Client: What surface of the target does this nanobody cover?

Consultant: A mostly helical patch, with a nearby strand and loops, on a dihydroneopterin aldolase/epimerase domain-containing protein from Helicobacter. The structures and binding effects we discuss are all computed, not measured.

Client: The target sequence is: MELCLIIEDLTLDTIIGILPHERIQAQKLHLNAKIFYDYHQEFLDYTHIIEFITNDIHKHKYELLEDLLLNLTKNLKDTFVNITSLYLEVKKPEILKDCIPGASIKRSFV

The starting nanobody is: QVQLVESGGGLVQVGGSLRLSCVVSGSVPNFNATGWYRQAPGKRREMVADIFAGDDIDYAGSVKGRFTISRDNAKKTSYLQMNNVKPEDTGVYYCRLYGLREYWGQGTQVTVSS

Predicted starting complex, target first:
Amino acid sequence: MELCLIIEDLTLDTIIGILPHERIQAQKLHLNAKIFYDYHQEFLDYTHIIEFITNDIHKHKYELLEDLLLNLTKNLKDTFVNITSLYLEVKKPEILKDCIPGASIKRSFV
Amino acid sequence: QVQLVESGGGLVQVGGSLRLSCVVSGSVPNFNATGWYRQAPGKRREMVADIFAGDDIDYAGSVKGRFTISRDNAKKTSYLQMNNVKPEDTGVYYCRLYGLREYWGQGTQVTVSS
């Protein structure tokens, strides 16, 4: 049986980006996720997922958003083995005055 | 319900040492990942050091080799040992707890005098 864990509007203050000031100054990152998993006897605990996501992002201090998406989805699957597919979206709301740029990934492991 | 309280700030001479402490209190589900940030007047808050599970530590380039982050999980306390301090180390130092929510302390002032 497949269930989906939904995370909407997770906001982090984190090191992200390639510019010299981005390597030391935190900025806001907005994240949305849909995490599909095969349920047998254990639910995917959203507190563990959120803690994993936030720690992964804070620890790795990614440069490109695409690097974040590729690495985080792999690391999530490696840690939570019942994940069957992921949708992950990240946005940098502070970088442009008139729009919010971002990137997303849809990734299947089956 | 979760509070972070920094202490140990103050006046220190160039080349001196100072040890900051951050005690985390309240119902914390996980005390495995903490960090220290600093903010100089008129500047944005910048990362100084973090420590993650398994003692995975990272430092800002400007403090590497001079500062040491550590923790005592039993006391829920994070430490920042500041050695060989420089004038550019002056600022308000904030601890943060990573995890489910973002928690910040109120900050402790460090002033490096020549």

Numbering is sequential along each chain, without an antibody scheme, and mutations are always in the binder. What does Y98T/E102S do?

Consultant: In CDR3, Tyr98 rests on the target's His58 and Glu102 on its Leu12. Computed binding goes down sharply, and no reliable binding arrangement emerges. Shortening both probably removes support, but their effects cannot be separated.

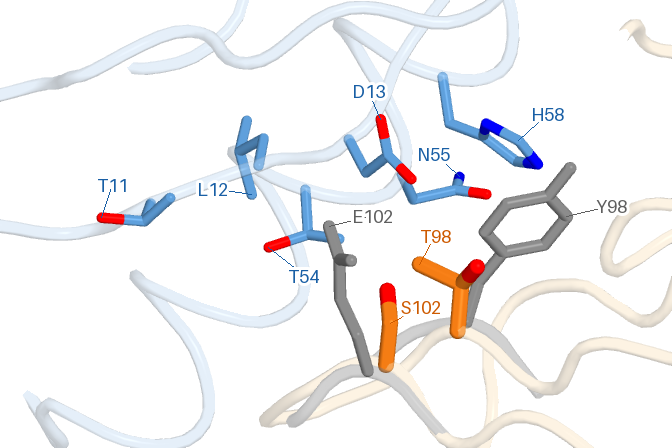
Y98T/E102S near target Leu12 and His58, with old side chains gray, new ones orange and target residues blue. These views use one predicted model apiece and draw its polar contacts as dashes; the discussion ignores those that don't recur across predictions.

Client: What about N30S?

Consultant: Asn30 in CDR1 only grazes the target's Glu51. This candidate ranks about level with the starting design, which remains the incumbent, our best so far. Serine hydrogen-bonds to Glu51, apparently offering no advantage over another small polar residue.

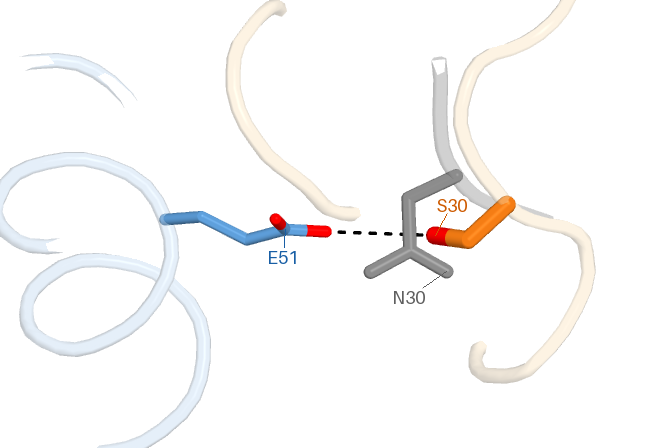
N30S beside target Glu51.

Client: And N30Y?

Consultant: Replacing that same lightly engaged asparagine with tyrosine is predicted to diminish binding. The ring lies against Glu51, but binder Met47 loses the target's Ile15, and Gly99 loses its backbone hydrogen bond to the target's Thr54. Binder Glu102 also nears the target's like-charged Asp13. The bulk may unsettle the wider fit.

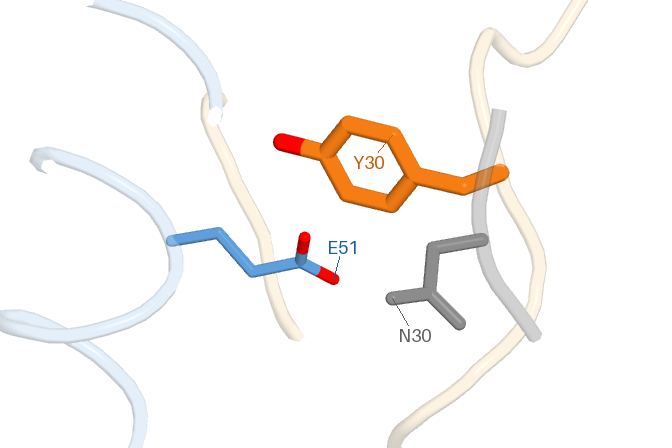
N30Y beside target Glu51.

Client: How does A33Y fare?

Consultant: Ala33, also in CDR1, brushes the target's Asn55. The candidate is far inferior by the score, with no dependable placement on the target. There is probably too little room for a ring against this helix.

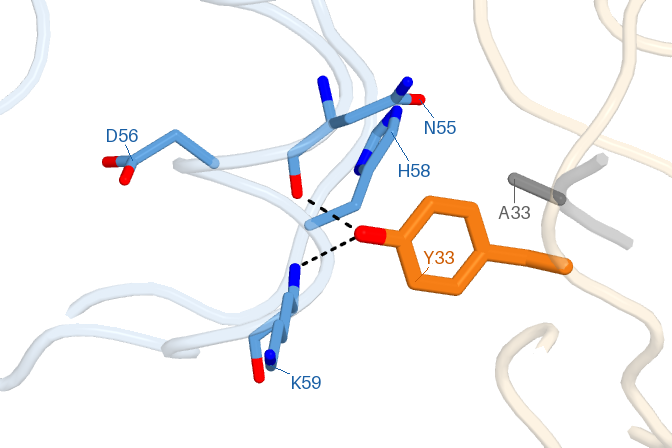
A33Y near target Asn55, His58 and Lys59.

Client: What happens with D50S/R96L?

Consultant: Asp50 in CDR2 forms a salt bridge with the target's Lys61, and Arg96 in CDR3 hydrogen-bonds to the backbone of its Asp13. The candidate is predicted to bind much more weakly, and its position becomes uncertain. Serine lacks the charge and leucine's side chain cannot hydrogen-bond, so either loss could be responsible.

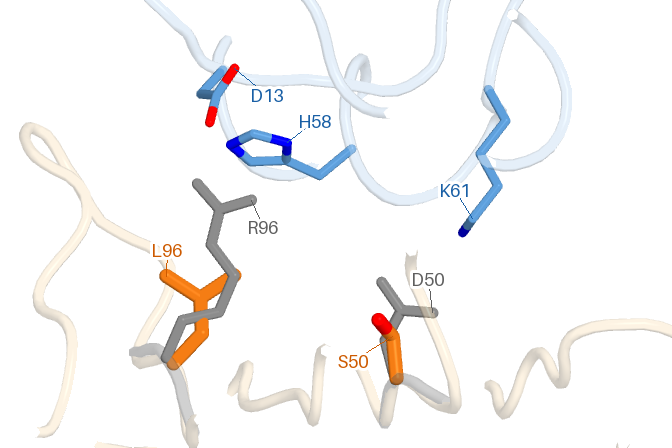
D50S/R96L laid onto the earlier design's pose, near target Asp13, His58 and Lys61.

Client: And G54D?

Consultant: Gly54 in CDR2 has no consistent contact with the target. Computed binding goes up, making this the incumbent. Asp54 forms a salt bridge with the target's Lys59, already a partner of binder Asp56. A second carboxylate beside that positive charge likely explains the gain.

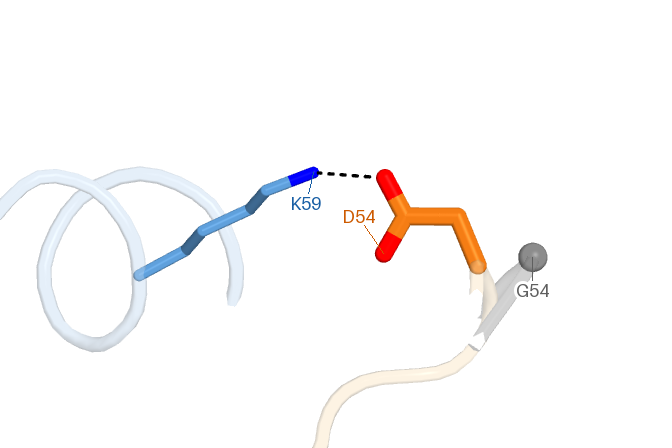
G54D beside target Lys59.

Client: What does F52W do?

Consultant: Phe52 in CDR2 lies against the target's His58 and Lys59. The candidate ranks higher, so Trp52 is carried forward with Asp54. Tryptophan keeps both partners, while framework Glu46 gains contact with the target's Ile24. The broader ring plausibly covers the histidine and the lysine's hydrocarbon stem more fully.

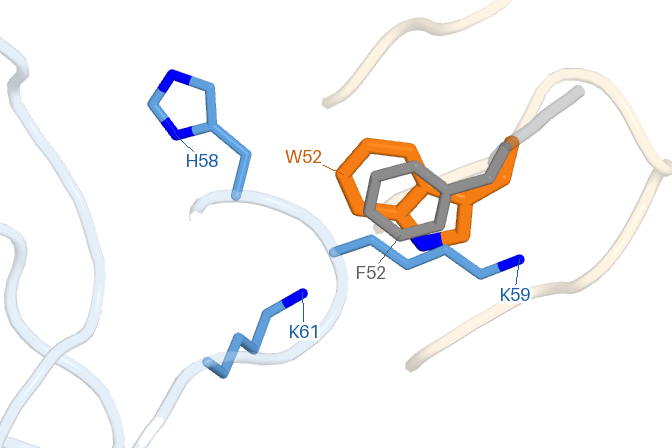
F52W near target His58, Lys59 and Lys61.

Client: How about P29Y?

Consultant: Pro29 in CDR1 makes no lasting target contact. This candidate is inferior to the incumbent by the score, although tyrosine reaches the target's Thr47 and Glu51. The contacts don't explain that; perhaps proline's rigidity helps shape the loop.

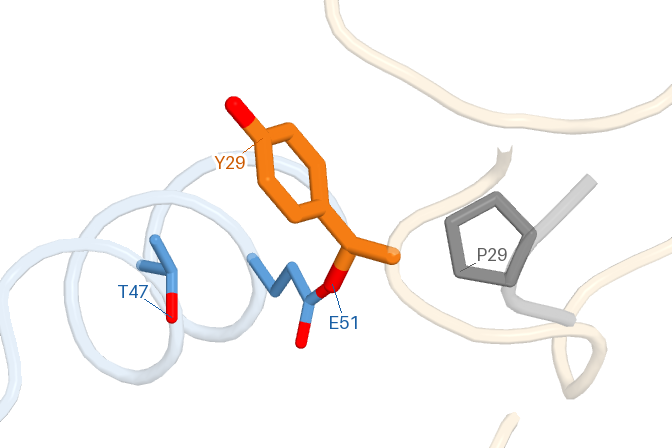
P29Y near target Thr47 and Glu51.

Client: And W52N?

Consultant: Trp52 covers the target's His58 and Lys59. With asparagine, computed binding goes down steeply and no convincing complex is modelled. A small amide presumably cannot replace the broad surface either aromatic residue supplies.

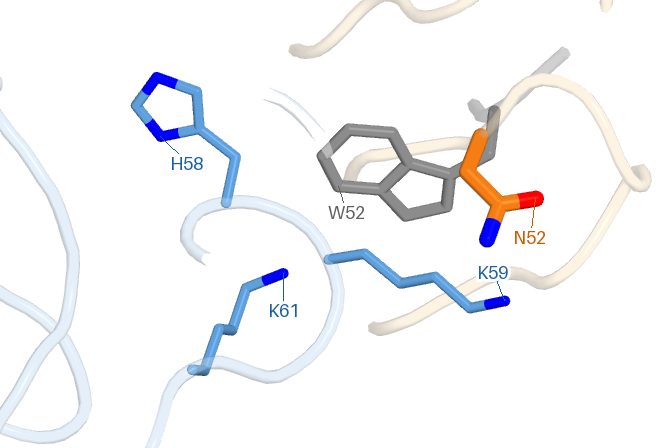
W52N near target His58, Lys59 and Lys61.

Client: What comes of R96N/Y98Q?

Consultant: Arg96 bonds to the target's Asp13 backbone, and Tyr98 leans on its His58. The candidate ranks far lower and cannot be placed reliably. Asparagine probably lacks arginine's reach, and glutamine has no aromatic face, though neither can be singled out.

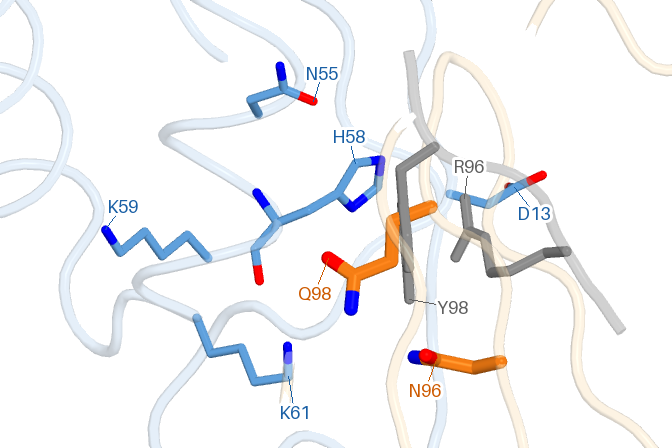
R96N/Y98Q near target Asp13 and His58.

Client: What about D54Y?

Consultant: Asp54 pairs with the target's Lys59. Tyrosine is predicted to diminish binding greatly. It finds no stable partner, and the binder shifts. The target's Glu51 trades a hydrogen bond with binder Asn30 for one with Asn32, binder Arg44 moves from the target's Gln25 to Ile24, and binder Tyr37 leaves the target's Ala26. Glycine managed without the salt bridge, so the ring's bulk may add to the cost.

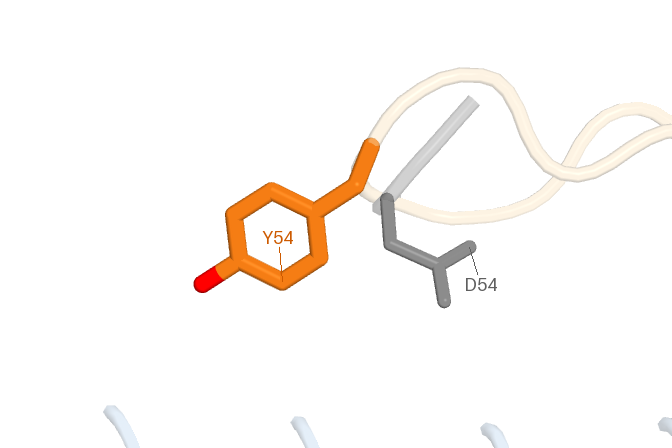
D54Y, with the old binder laid onto the new pose and no target residue close enough to draw.

Client: And W52E?

Consultant: This exchanges the ring on the target's His58 and Lys59 for an acid. The candidate is predicted to bind far more weakly, with no trustworthy docking position. Despite the nearby lysines, this spot seems to need aromatic surface more than charge, and glutamate would crowd the binder's aspartates with like charge.

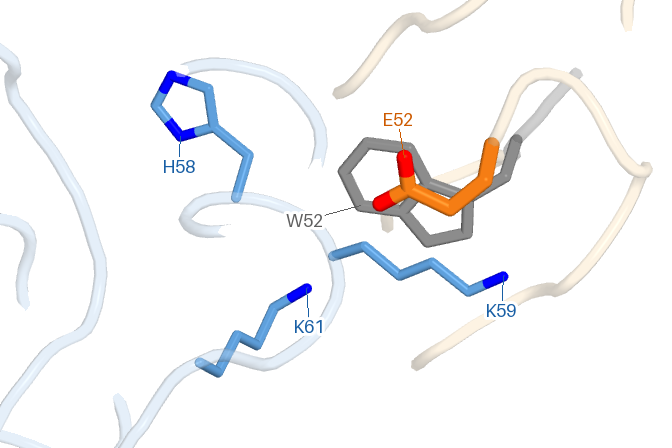
W52E near target His58, Lys59 and Lys61.

Client: How does D58W/E102D turn out?

Consultant: Binder Asp58 in CDR2 forms a salt bridge with the target's Lys61. Glu102 touches the target's Leu12 and, in the incumbent, hydrogen-bonds to its His58. The pair is predicted to boost binding, and both mutations are kept.

Trp58 lies against Lys61, Asp102 makes no regular target contact, and Trp52 now also reaches the target's Asn55. Binder Tyr37 loses the target's Ala26, and binder Arg44 its salt bridge with the target's Glu94. Covering Lys61 while Asp50 still pairs with its charge may outweigh those losses, but neither mutation is assessed alone.

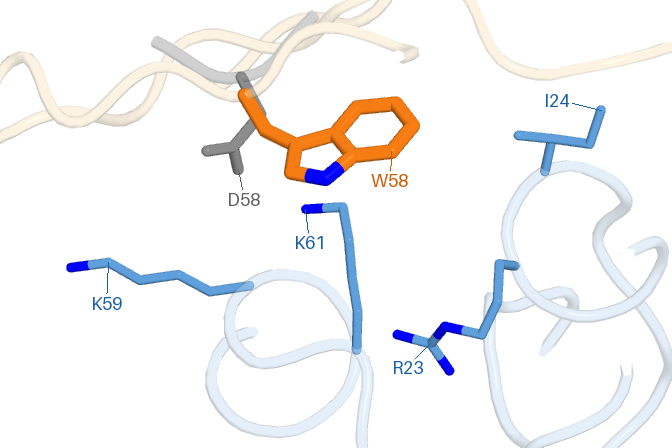
D58W near target Arg23, Ile24, Lys59 and Lys61.

Client: What does G99I/L100S do?

Consultant: In CDR3, Gly99 skims the target's Thr54 and Asn55, while Leu100 nestles against its Thr47, Ile50 and Glu51. The candidate ranks lower. Isoleucine only skims the same residues, and serine retains just a faint contact with Glu51. Lost hydrophobic packing is a plausible cause, though replacing flexible glycine could also matter.

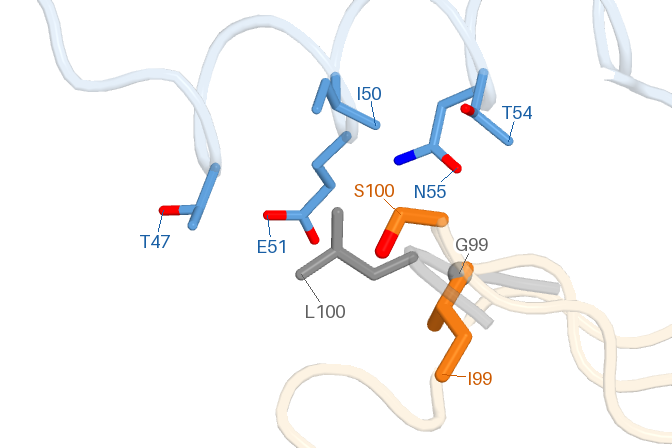
G99I/L100S near target Thr47, Ile50, Glu51, Thr54 and Asn55.

Client: And R96Y?

Consultant: Arg96 supplies the hydrogen bond to the target's Asp13 backbone. By the score, this candidate is far inferior. Tyrosine makes no sustained target contact. This mutation isolates the position, suggesting that arginine's long, flexible, positively charged donor matters in its own right.

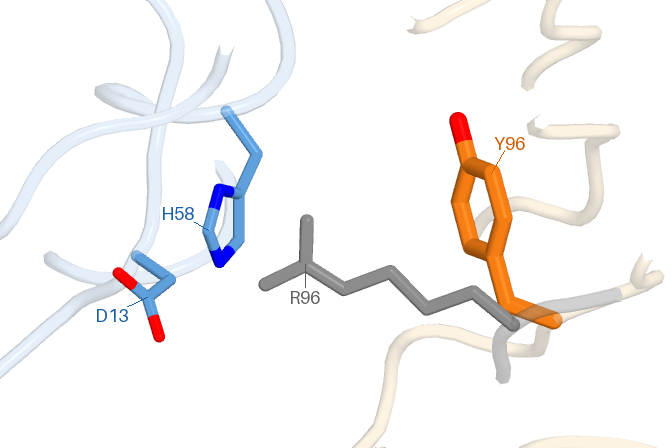
R96Y near target Asp13 and His58.

Client: What about L100D?

Consultant: Leu100 sits on the target's Thr47, Ile50 and Glu51. Computed binding goes down. Aspartate loses that packing, and binder Asp102 comes close to the target's like-charged Asp13. A short acid probably suits neither the nonpolar Ile50 nor the negative Glu51, consistent with the result for the serine-containing pair.

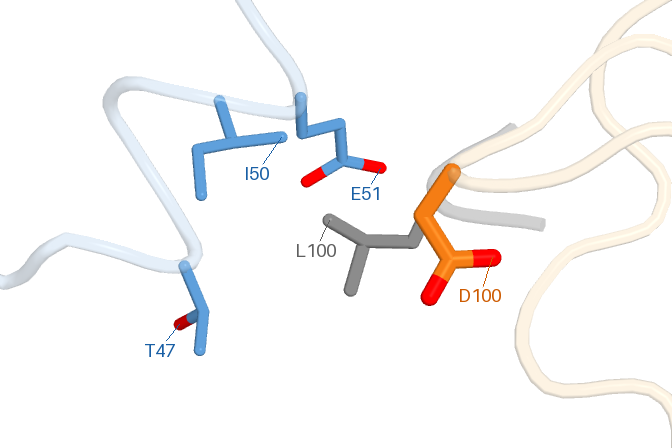
L100D near target Thr47, Ile50 and Glu51.

Client: Which design is best overall?

Consultant: The one carrying F52W/G54D/D58W/E102D. It ranks far higher than the start, and its interface is predicted with confidence.

Its sequence is: QVQLVESGGGLVQVGGSLRLSCVVSGSVPNFNATGWYRQAPGKRREMVADIWADDDIWYAGSVKGRFTISRDNAKKTSYLQMNNVKPEDTGVYYCRLYGLRDYWGQGTQVTVSS

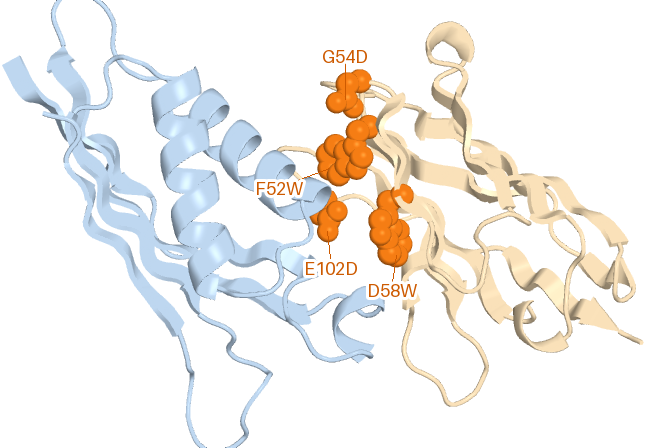
The final complex, with the target pale blue, the binder pale orange and side chains that differ from the start as orange spheres.

Client: So what does this target want from a binder?

Consultant: The predictions favor aromatic surface and acidic partners around the target's His58, Lys59 and Lys61. Binder position 52 does best with tryptophan, and aspartate at 54 pairs with Lys59. The best design also has Asp50 and Trp58 meeting Lys61, and Tyr98 on His58, though the evidence for those comes from paired mutations.

In CDR3, they favor arginine at 96 for the target's Asp13 backbone and hydrophobic leucine at 100 for its Thr47 and Ile50. Framework Met47, never mutated, contacts the target's Ile15 and Lys61 and makes a backbone hydrogen bond with its Ile24. Binder position 30 accepts a small polar residue.

They argue against tyrosine at binder positions 29, 30, 33, 54 and 96, and against small polar or acidic replacements at 52 and 100. Large rings are favored selectively, where they can lie along the target's histidine and lysines while salt bridges to both lysines remain.